# Reading side-chain edits in a minibinder against an acetyltransferase

The binder covers a stretch of β-sheet and its neighboring loops on ribosomal protein S18-alanine N-acetyltransferase from Chloroflexota. This surface mixes aromatic and aliphatic side chains with charged ones. The binder, a 70-residue helical protein, meets it mainly with its third and fourth helices and its C-terminal tail.

Target sequence: MELADVPQVAAIDRQSFPLPWLASSYRHELTENENAHFLVAHLGPVSRRPGQWWQDWFRPQPVRTIVGYGGYWYIMDEAHISTIAVHPDYRGQGIGERLLVAMLEHARSLGATLATLEVRVGNVVAQNLYRKYGFEEVGRRNGYYRDNGEDALLMTVAPLAKVWESMATQGADNRR

Starting binder sequence: MSAFVAFVERRAGRVLSPEEAAELVEIDRSHPELARLLRRMLPEARSREESDEAIRLIRQTARFFPQGRV

A model of the two together, with the target as the first chain:
Amino acid sequence: MELADVPQVAAIDRQSFPLPWLASSYRHELTENENAHFLVAHLGPVSRRPGQWWQDWFRPQPVRTIVGYGGYWYIMDEAHISTIAVHPDYRGQGIGERLLVAMLEHARSLGATLATLEVRVGNVVAQNLYRKYGFEEVGRRNGYYRDNGEDALLMTVAPLAKVWESMATQGADNRR
Amino acid sequence: MSAFVAFVERRAGRVLSPEEAAELVEIDRSHPELARLLRRMLPEARSREESDEAIRLIRQTARFFPQGRV
């Protein structure tokens, strides 16, 4: 996430959460907090045909369109996935899953040995996604979500290497 | 006094301000993962400065991320 992305990120935040984070807060954390990490999903390069796409690389690029973002902290050896949001018009395309995997991969590159998150007990789709990547329930927090009093599940993947045991044999393990 | 605040005071070797104590009570409730991390960080701190930095980092992170949104 770059400072130029923050206006679109803050707009997605306002559309996604009842208590949005401020644009100034994002700018502050991007510049002041080395333990906070933010990623964006954006539309690919300008539309191109084979053999002609290189012309767009030699011109000023338009402002990129942000379609989702995620944030985590990495403290000691632990990563905590704190937010994932996808622009309403781009939901249902696996963007949230890609953001999750990208954050876990980045956290591993920093030396994380485990990752944690909270999820609504009623969000079975998200829970199944997290189990797919080796997350297991390790706790439950009664009345955690203030909007409706819903409980949270605390889920953890430990060791973090479990994320890639079923999926990542060609890329991550060969480079260690 | 909360058990979490008492733990932090004992490991940091100082009395917390009323503002620090109130924020840590709220963090223990709303950010249990940050509270657990602070419980891990404080025993490893080698000085008053490292303890104060750990407390500051956890409070700063909780203020920016008011509640998990995954």

All structures here are computed, and each effect reflects a model's rating of the interface, not a measurement. Every design is made from and compared with the running best, initially the starting binder. Edited residues belong to the binder and their contact partners to the target.

## 1. Arg40 to Lys, Phe64 to Val

Arg40, in helix 3, lies against Met76 and forms salt bridges with Asp77 and Glu78. Phe64, in helix 4, touches Trp21, Ser25, Tyr26, Glu29 and Phe38. With both edits, predicted binding is weaker. The model cannot place this binder reliably, so contacts offer no explanation.

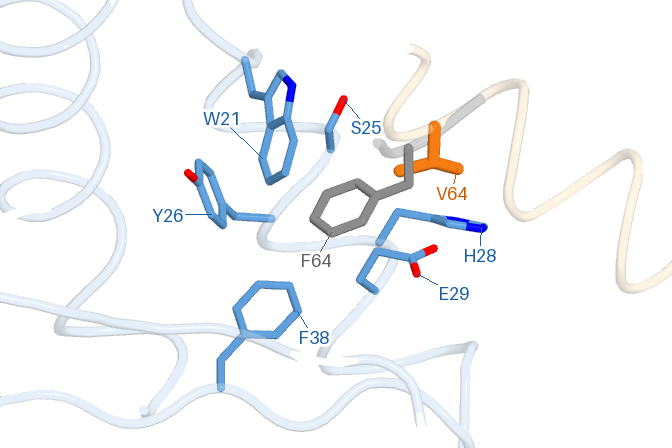
Phe64 to Val near target Trp21, Tyr26 and Phe38, with the old side chain gray, the new one orange and target residues blue. Throughout, dashed lines are the polar contacts of just the one model drawn; some don't hold up in repeat predictions, and the text doesn't count them.

## 2. Glu33 to Arg, Pro66 to Ser

Glu33, in helix 3, rests on Trp73 and His80, while Pro66, in helix 4, rests on Trp21. Predicted affinity is about the same. Arg33 touches Trp73 and Thr116, and Ser66 hydrogen-bonds to Trp21. Each keeps an aromatic partner, which may explain the tolerance.

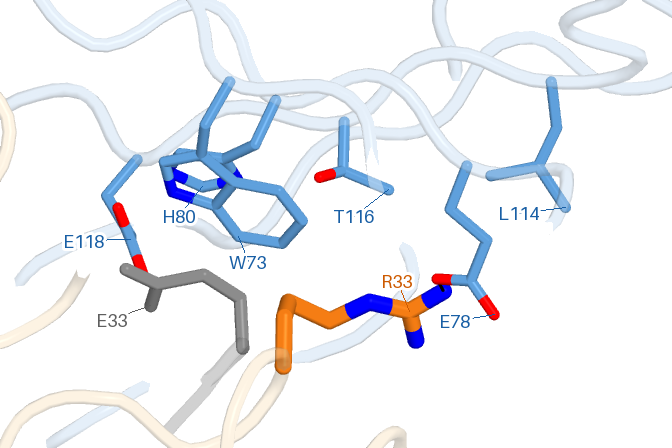
Glu33 to Arg, with target Trp73, His80 and Thr116.

## 3. Arg36 to Ile, Phe64 to Met

Arg36, in helix 3, pairs with Glu78, and Phe64 sits among Trp21, Tyr26 and Phe38. The design is strongly disfavored by the calculation. No dependable pose emerges. Isoleucine cannot form a salt bridge and methionine lacks a ring, but either change could be responsible.

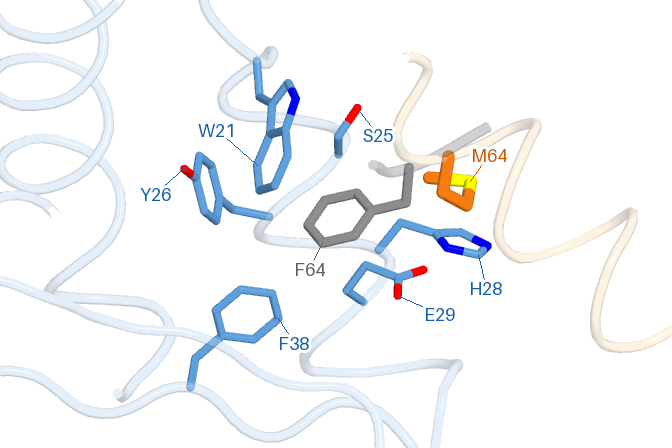
Phe64 to Met, with target Trp21, Tyr26 and Phe38.

## 4. Arg40 to Trp, Gln67 to Leu

Arg40 engages Asp77 and Glu78. Gln67, in helix 4, leans on Tyr144 and hydrogen-bonds to its backbone. Predicted binding is much weaker, and the binder's placement is uncertain. Neither new side chain can reproduce the old polar interactions, though their separate costs are unknown.

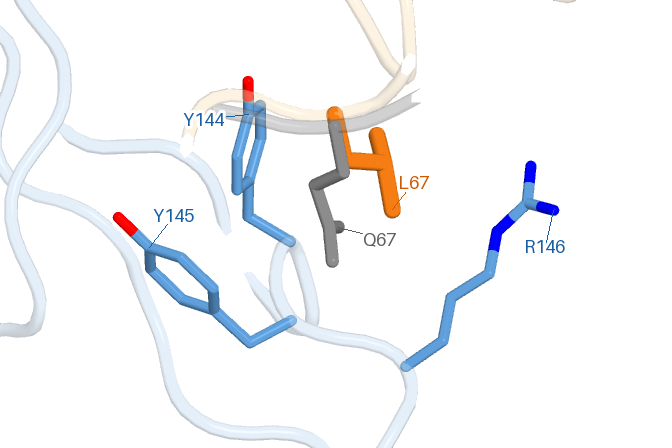
Gln67 to Leu, with target Tyr144, Tyr145 and Arg146.

## 5. Glu33 to Ile, Leu57 to Ile

Glu33 contacts Trp73 and His80, and Leu57, in helix 4, contacts Ile75. The predicted effect is neutral. Ile33 lies against Trp73 and Thr116, and Ile57 stays on Ile75. Position 33 seems indifferent to charge here, while the exchange at 57 preserves a nonpolar contact.

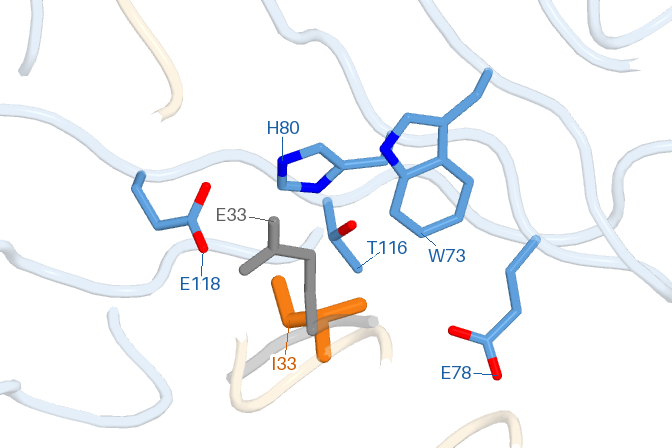
Glu33 to Ile, with target Trp73, His80 and Thr116.

## 6. Glu33 to Arg, Phe64 to Tyr

Glu33 borders Trp73 and His80, and Phe64 occupies the patch around Trp21 and Phe38. This design is predicted to bind worse. Arg33 gains a salt bridge with Glu118 and hydrogen bonds to the backbone of Ile81 and Thr116, but Tyr64 leaves the patch for Ser25 and His28. Since design 2 tolerates Arg33, the displaced ring is the likelier cause.

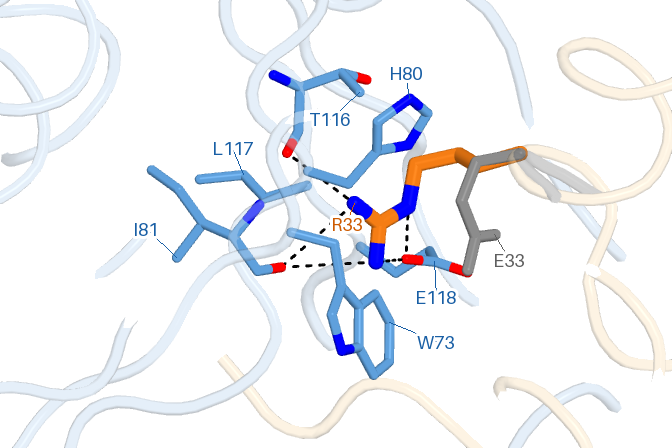
Glu33 to Arg, with target His80, Ile81, Thr116 and Glu118.

## 7. Phe65 to Lys, Pro66 to Ala

Phe65, in helix 4, nestles among Trp21, Ala36, Phe38, Trp73 and Ser82, and Pro66 touches Trp21. Predicted binding is stronger, and both edits enter the running best.

Lys65 takes different partners, hydrogen-bonding to His80 and forming a salt bridge with Glu118. Ala66 only grazes Tyr144 and Arg146. The binder also shifts: its Phe64 reaches Trp73, its Gln67 hydrogen-bonds to Trp21, and its Glu26 loses a salt bridge with Arg146. The new charge pair plausibly helps, although removing proline also frees the backbone.

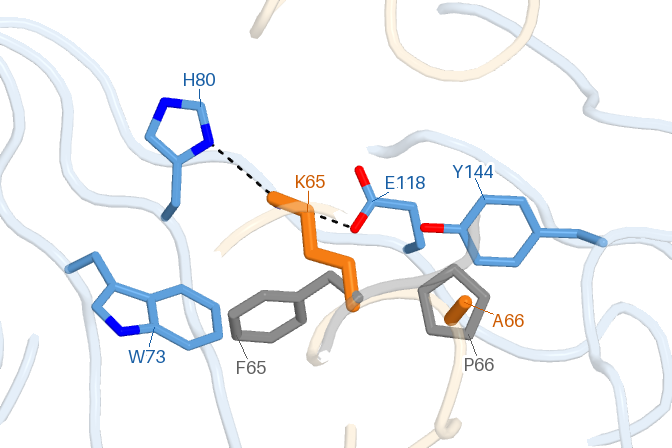
Phe65 to Lys and Pro66 to Ala, with target His80, Glu118 and Tyr144, the old binder overlaid on the new pose.

## 8. Lys65 to Phe, Ala66 to Arg

Lys65 holds His80 and Glu118, while Ala66 makes only glancing contact with Tyr144 and Arg146. Predicted affinity is lower. Phe65 returns to its former hydrophobic site, Arg66 brushes Trp21 and Tyr144, and several neighboring contacts revert. This supports a preference for lysine at 65, though Arg66 may share the cost.

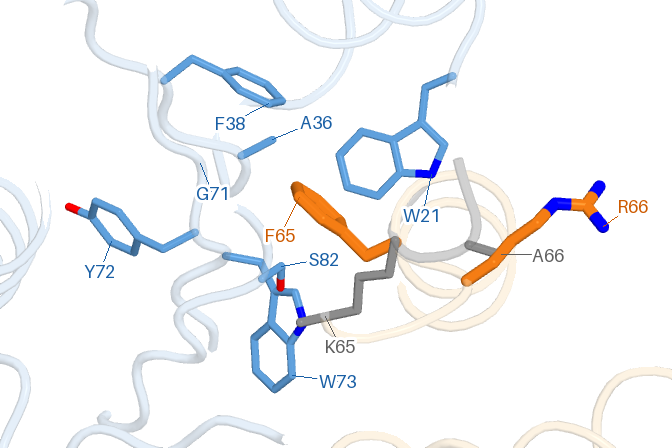
Lys65 to Phe and Ala66 to Arg, with target Trp21, Phe38 and Trp73, the old binder overlaid on the new pose.

## 9. Glu44 to Leu, Val70 to Asn

Glu44, in helix 3, skims Met76. The terminal Val70 fits among Ile81, Ser82, Thr83, Leu117 and Tyr130. The predicted effect is negative. Leu44 remains peripheral, while Asn70 moves to hydrogen-bond with Tyr130 and the backbone of Glu118 and Arg120. These bonds probably fail to repay the lost nonpolar packing.

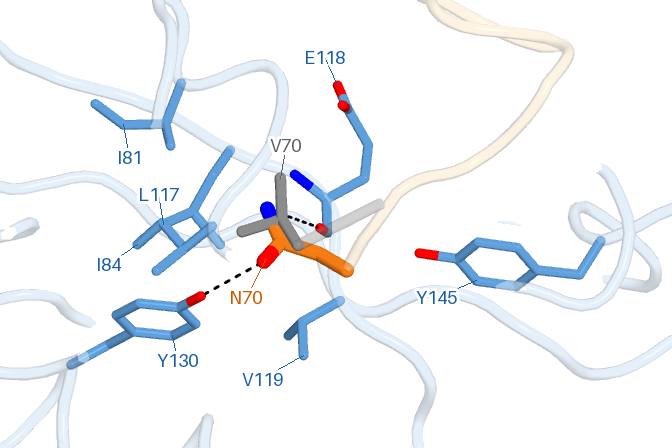
Val70 to Asn, with target Ile81, Leu117, Glu118 and Tyr130.

## 10. Glu33 to Pro, Phe64 to Glu

Glu33 now sits near the like-charged Glu118, and Phe64 touches Trp21, Glu29 and Trp73. The calculation disfavors this pair of edits. Pro33 contacts Leu154, and Glu64 lies against both tryptophans, hydrogen-bonding to Trp21. A carboxylate between aromatic rings may be costly to desolvate, and proline may disturb helix 3.

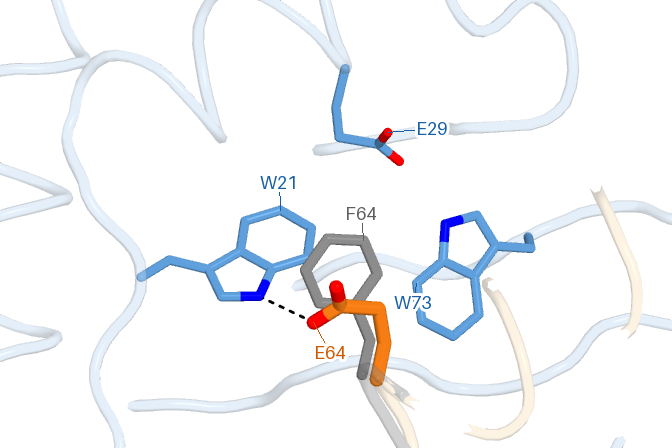
Phe64 to Glu, with target Trp21, Glu29 and Trp73.

## 11. Glu44 to Val, Thr61 to Val

Glu44 is at the margin, near Met76, and Thr61, in helix 4, meets Trp73 and Ile75. The design is predicted to bind better and becomes the running best.

Val44 has no lasting partner, Val61 rests on Trp73, and the backbone of binder Ala66 gains a hydrogen bond to Tyr144. Replacing threonine's hydroxyl with a methyl should suit the tryptophan surface. Removing an acid near the target's Asp77 and Glu78 could also contribute.

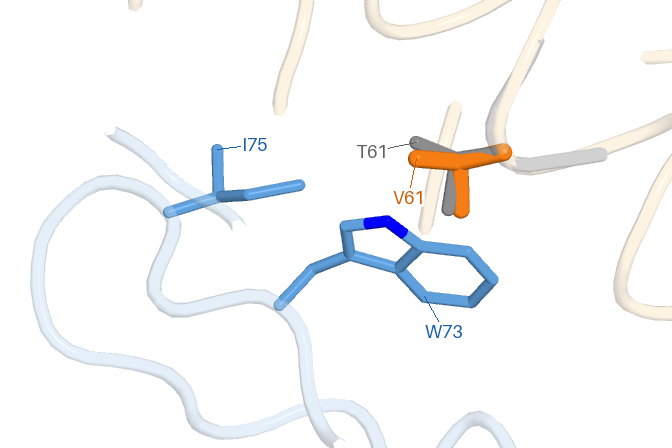
Thr61 to Val, with target Trp73 and Ile75.

## 12. Arg46 to Ser, Gln60 to Tyr

Arg46, in a loop, has no persistent target contact. Gln60, in helix 4, hydrogen-bonds to Glu29. Predicted binding is essentially unchanged. Ser46 is likewise unengaged, while Tyr60 keeps the bond and also touches Trp21 and Trp73. Binder Leu37 and Arg69 lose contact with Glu78 and the Pro20 backbone, respectively, perhaps offsetting the added packing.

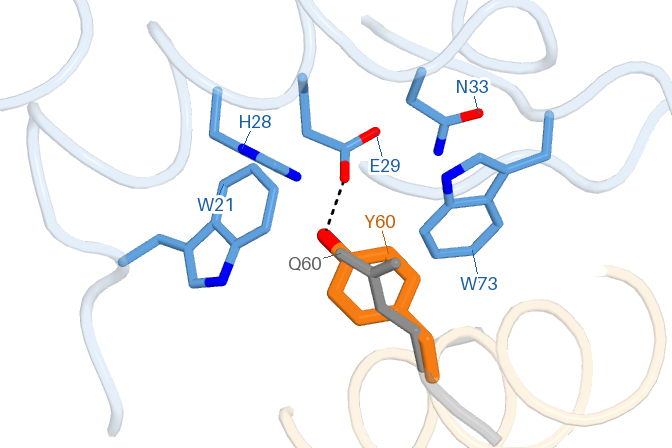
Gln60 to Tyr, with target Trp21, Glu29 and Trp73.

## 13. Leu34 to Ala, Arg69 to Trp

Leu34, in helix 3, scarcely reaches His80. Arg69, in the tail, forms a salt bridge with Asp13, lies along Phe17 and Trp21, and hydrogen-bonds to the backbone of Leu19 and Pro20. Predicted affinity is far lower. Ala34 has no steady partner, and Trp69 settles against Ile84 and Tyr130 without the polar network. Losing that network is the likeliest cause, given how little Leu34 touches.

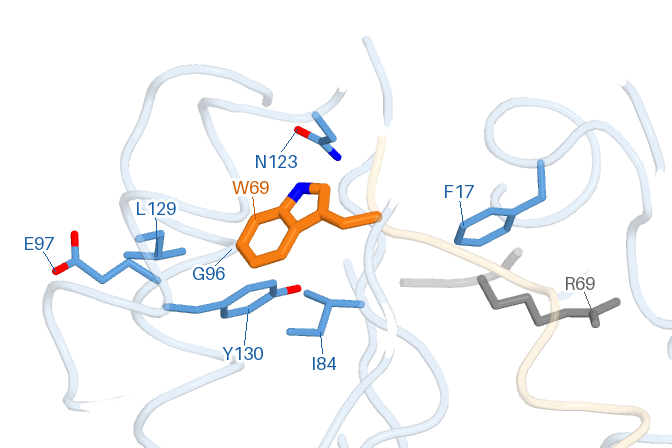
Arg69 to Trp, with target Phe17, Ile84 and Tyr130, the old binder overlaid on the new pose.

## 14. Met41 to Phe, Phe64 to Leu

Met41, in helix 3, covers Ile75 and Met76, and Phe64 spans Trp21 and Trp73. Here predicted binding is weaker. Leu64 keeps both tryptophans, but Phe41 retains only a slight touch on Met76, and binder Ala66 loses Tyr144. A rigid ring may fit the Ile75 ridge less well than flexible methionine, although Leu64 could also matter.

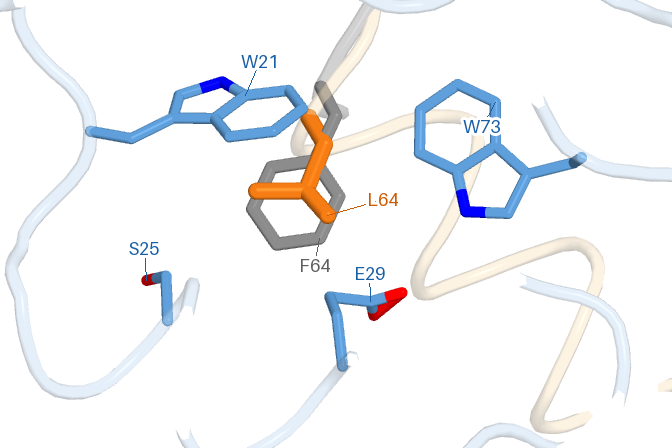
Phe64 to Leu, with target Trp21, Glu29 and Trp73.

## 15. Arg46 to Ser, Phe64 to Val

Arg46 makes no regular contact, while Phe64 lies against Trp21 and Trp73. The calculation favors this design, which becomes the running best.

Ser46 stays free, and Val64 keeps both tryptophans. Binder Arg69 trades its bonds to the Leu19 and Pro20 backbone for bonds to Tyr26 and Thr83. Since Ser46 appears in the neutral design 12, valine is the likelier contributor, perhaps by letting the tail reseat. The same edit accompanies a loss in design 1, but with Lys40 and before the rearrangement around position 65.

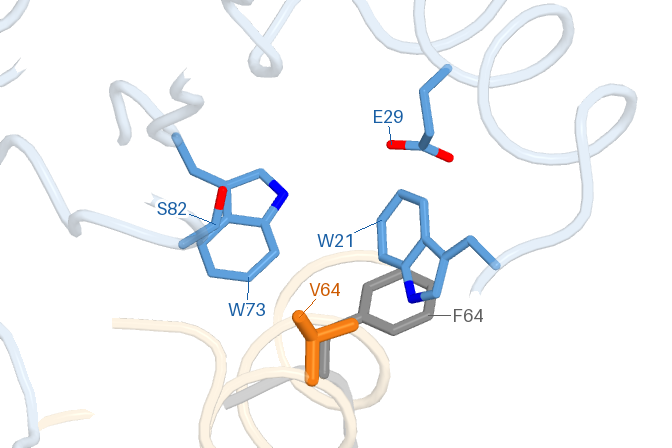
Phe64 to Val, with target Trp21, Trp73 and Ser82.

## 16. Lys65 to Gln, Val70 to Ser

Lys65 engages His80 and Glu118, and Val70 fills the site lined by Ile81, Leu117 and Tyr130. The predicted effect is strongly negative. Gln65 hydrogen-bonds to Glu118 but has no charge to pair with it, and Ser70 bonds only to the Glu118 backbone. Hydrogen bonds appear to be poor substitutes here, though the two losses cannot be separated.

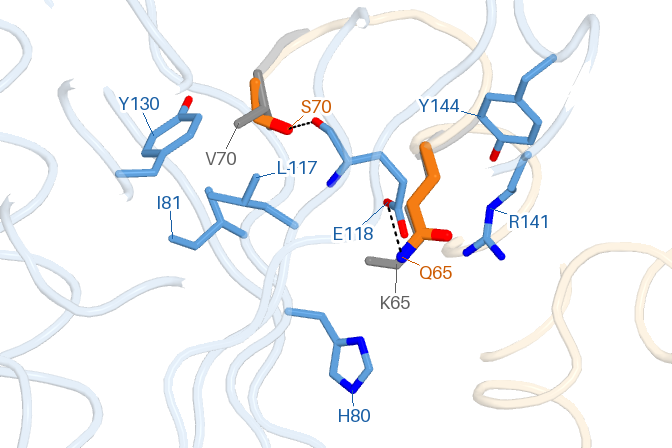
Val70 to Ser and Lys65 to Gln, with target His80, Ile81, Glu118 and Tyr130.

## 17. Gln67 to Glu, Gly68 to Phe

Gln67 hydrogen-bonds to Trp21, and Gly68, in the tail, passes lightly by Phe17, Arg120 and Tyr145. The design is predicted to bind much worse. Glu67 bonds to Trp21 through its backbone, Phe68 reaches Trp21, Trp73 and Ser82, and binder Arg69 loses its side-chain contacts with Thr83. The tail may need glycine's small size and flexibility, and the added charge may also hurt.

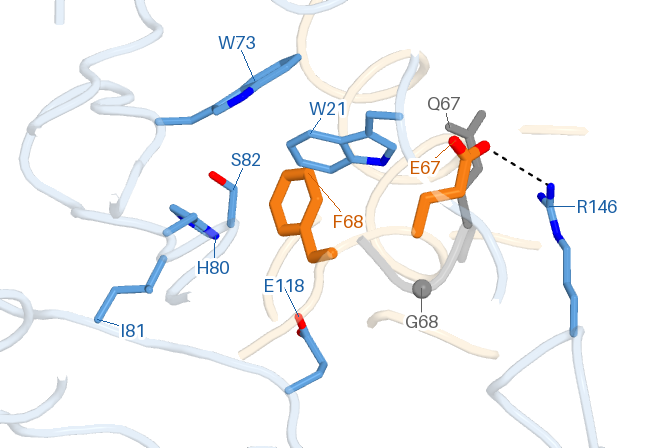
Gly68 to Phe and Gln67 to Glu, with target Trp21, Trp73 and Ser82, the old binder overlaid on the new pose.

## 18. Arg40 to Leu, Ala66 to Met

Arg40 contacts Met76, Asp77 and Glu78. Ala66 rests on Tyr144 and hydrogen-bonds to it through its backbone. Predicted affinity changes little, so the running best stands. Leu40 only skims Met76, and Met66 stays on Tyr144 without the hydrogen bond. The salt bridges at 40 seem dispensable in this setting, unless Met66 compensates, so their loss alone may not explain design 4.

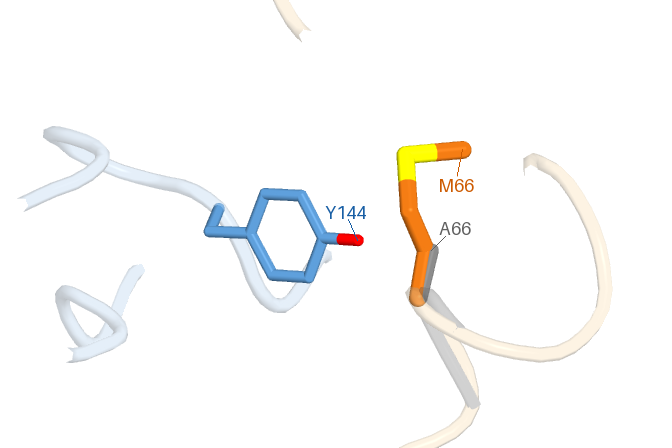
Ala66 to Met, with target Tyr144.

## What this target wants from a binder

Design 15 is the best overall, carrying Val44, Ser46, Val61, Val64, Lys65 and Ala66. Its predicted binding is much stronger than that of the starting binder, and its interface is modelled with confidence.

Final binder sequence: MSAFVAFVERRAGRVLSPEEAAELVEIDRSHPELARLLRRMLPVASSREESDEAIRLIRQVARVKAQGRV

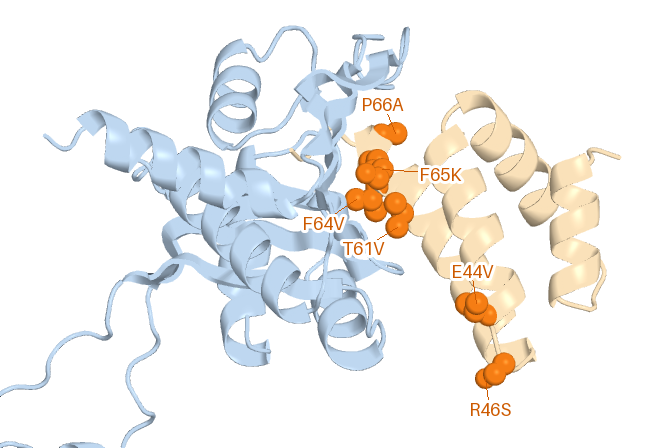
The final complex, with the target pale blue, the binder pale orange and side chains that differ from the start as orange spheres.

Because the edits come in pairs, preferences at single positions are inferences. The predictions place the core of the interface on helix 4 and the tail. They favor compact nonpolar side chains at binder positions 61 and 64, against the target's Trp73 and Trp21, and lysine at 65, beside His80 and Glu118. In the tail, they favor glycine at 68, arginine at 69 to reach Asp13, and valine at 70 among Ile81, Leu117 and Tyr130. Binder Gln67 bonds to Trp21, while Leu37, Met41 and Leu57 provide aliphatic cover for Ile75.

The calculation is more permissive at binder positions 33, 46, 60 and 66, and the salt bridges at 40 may be optional. It disfavors designs with a polar residue at 70, an aromatic ring at 41, 68 or 69, glutamate or tyrosine at 64, or no positive charge at 65. Extra hydrogen bonds or aromatic contacts are not favored when they displace these charge pairs and close nonpolar fits.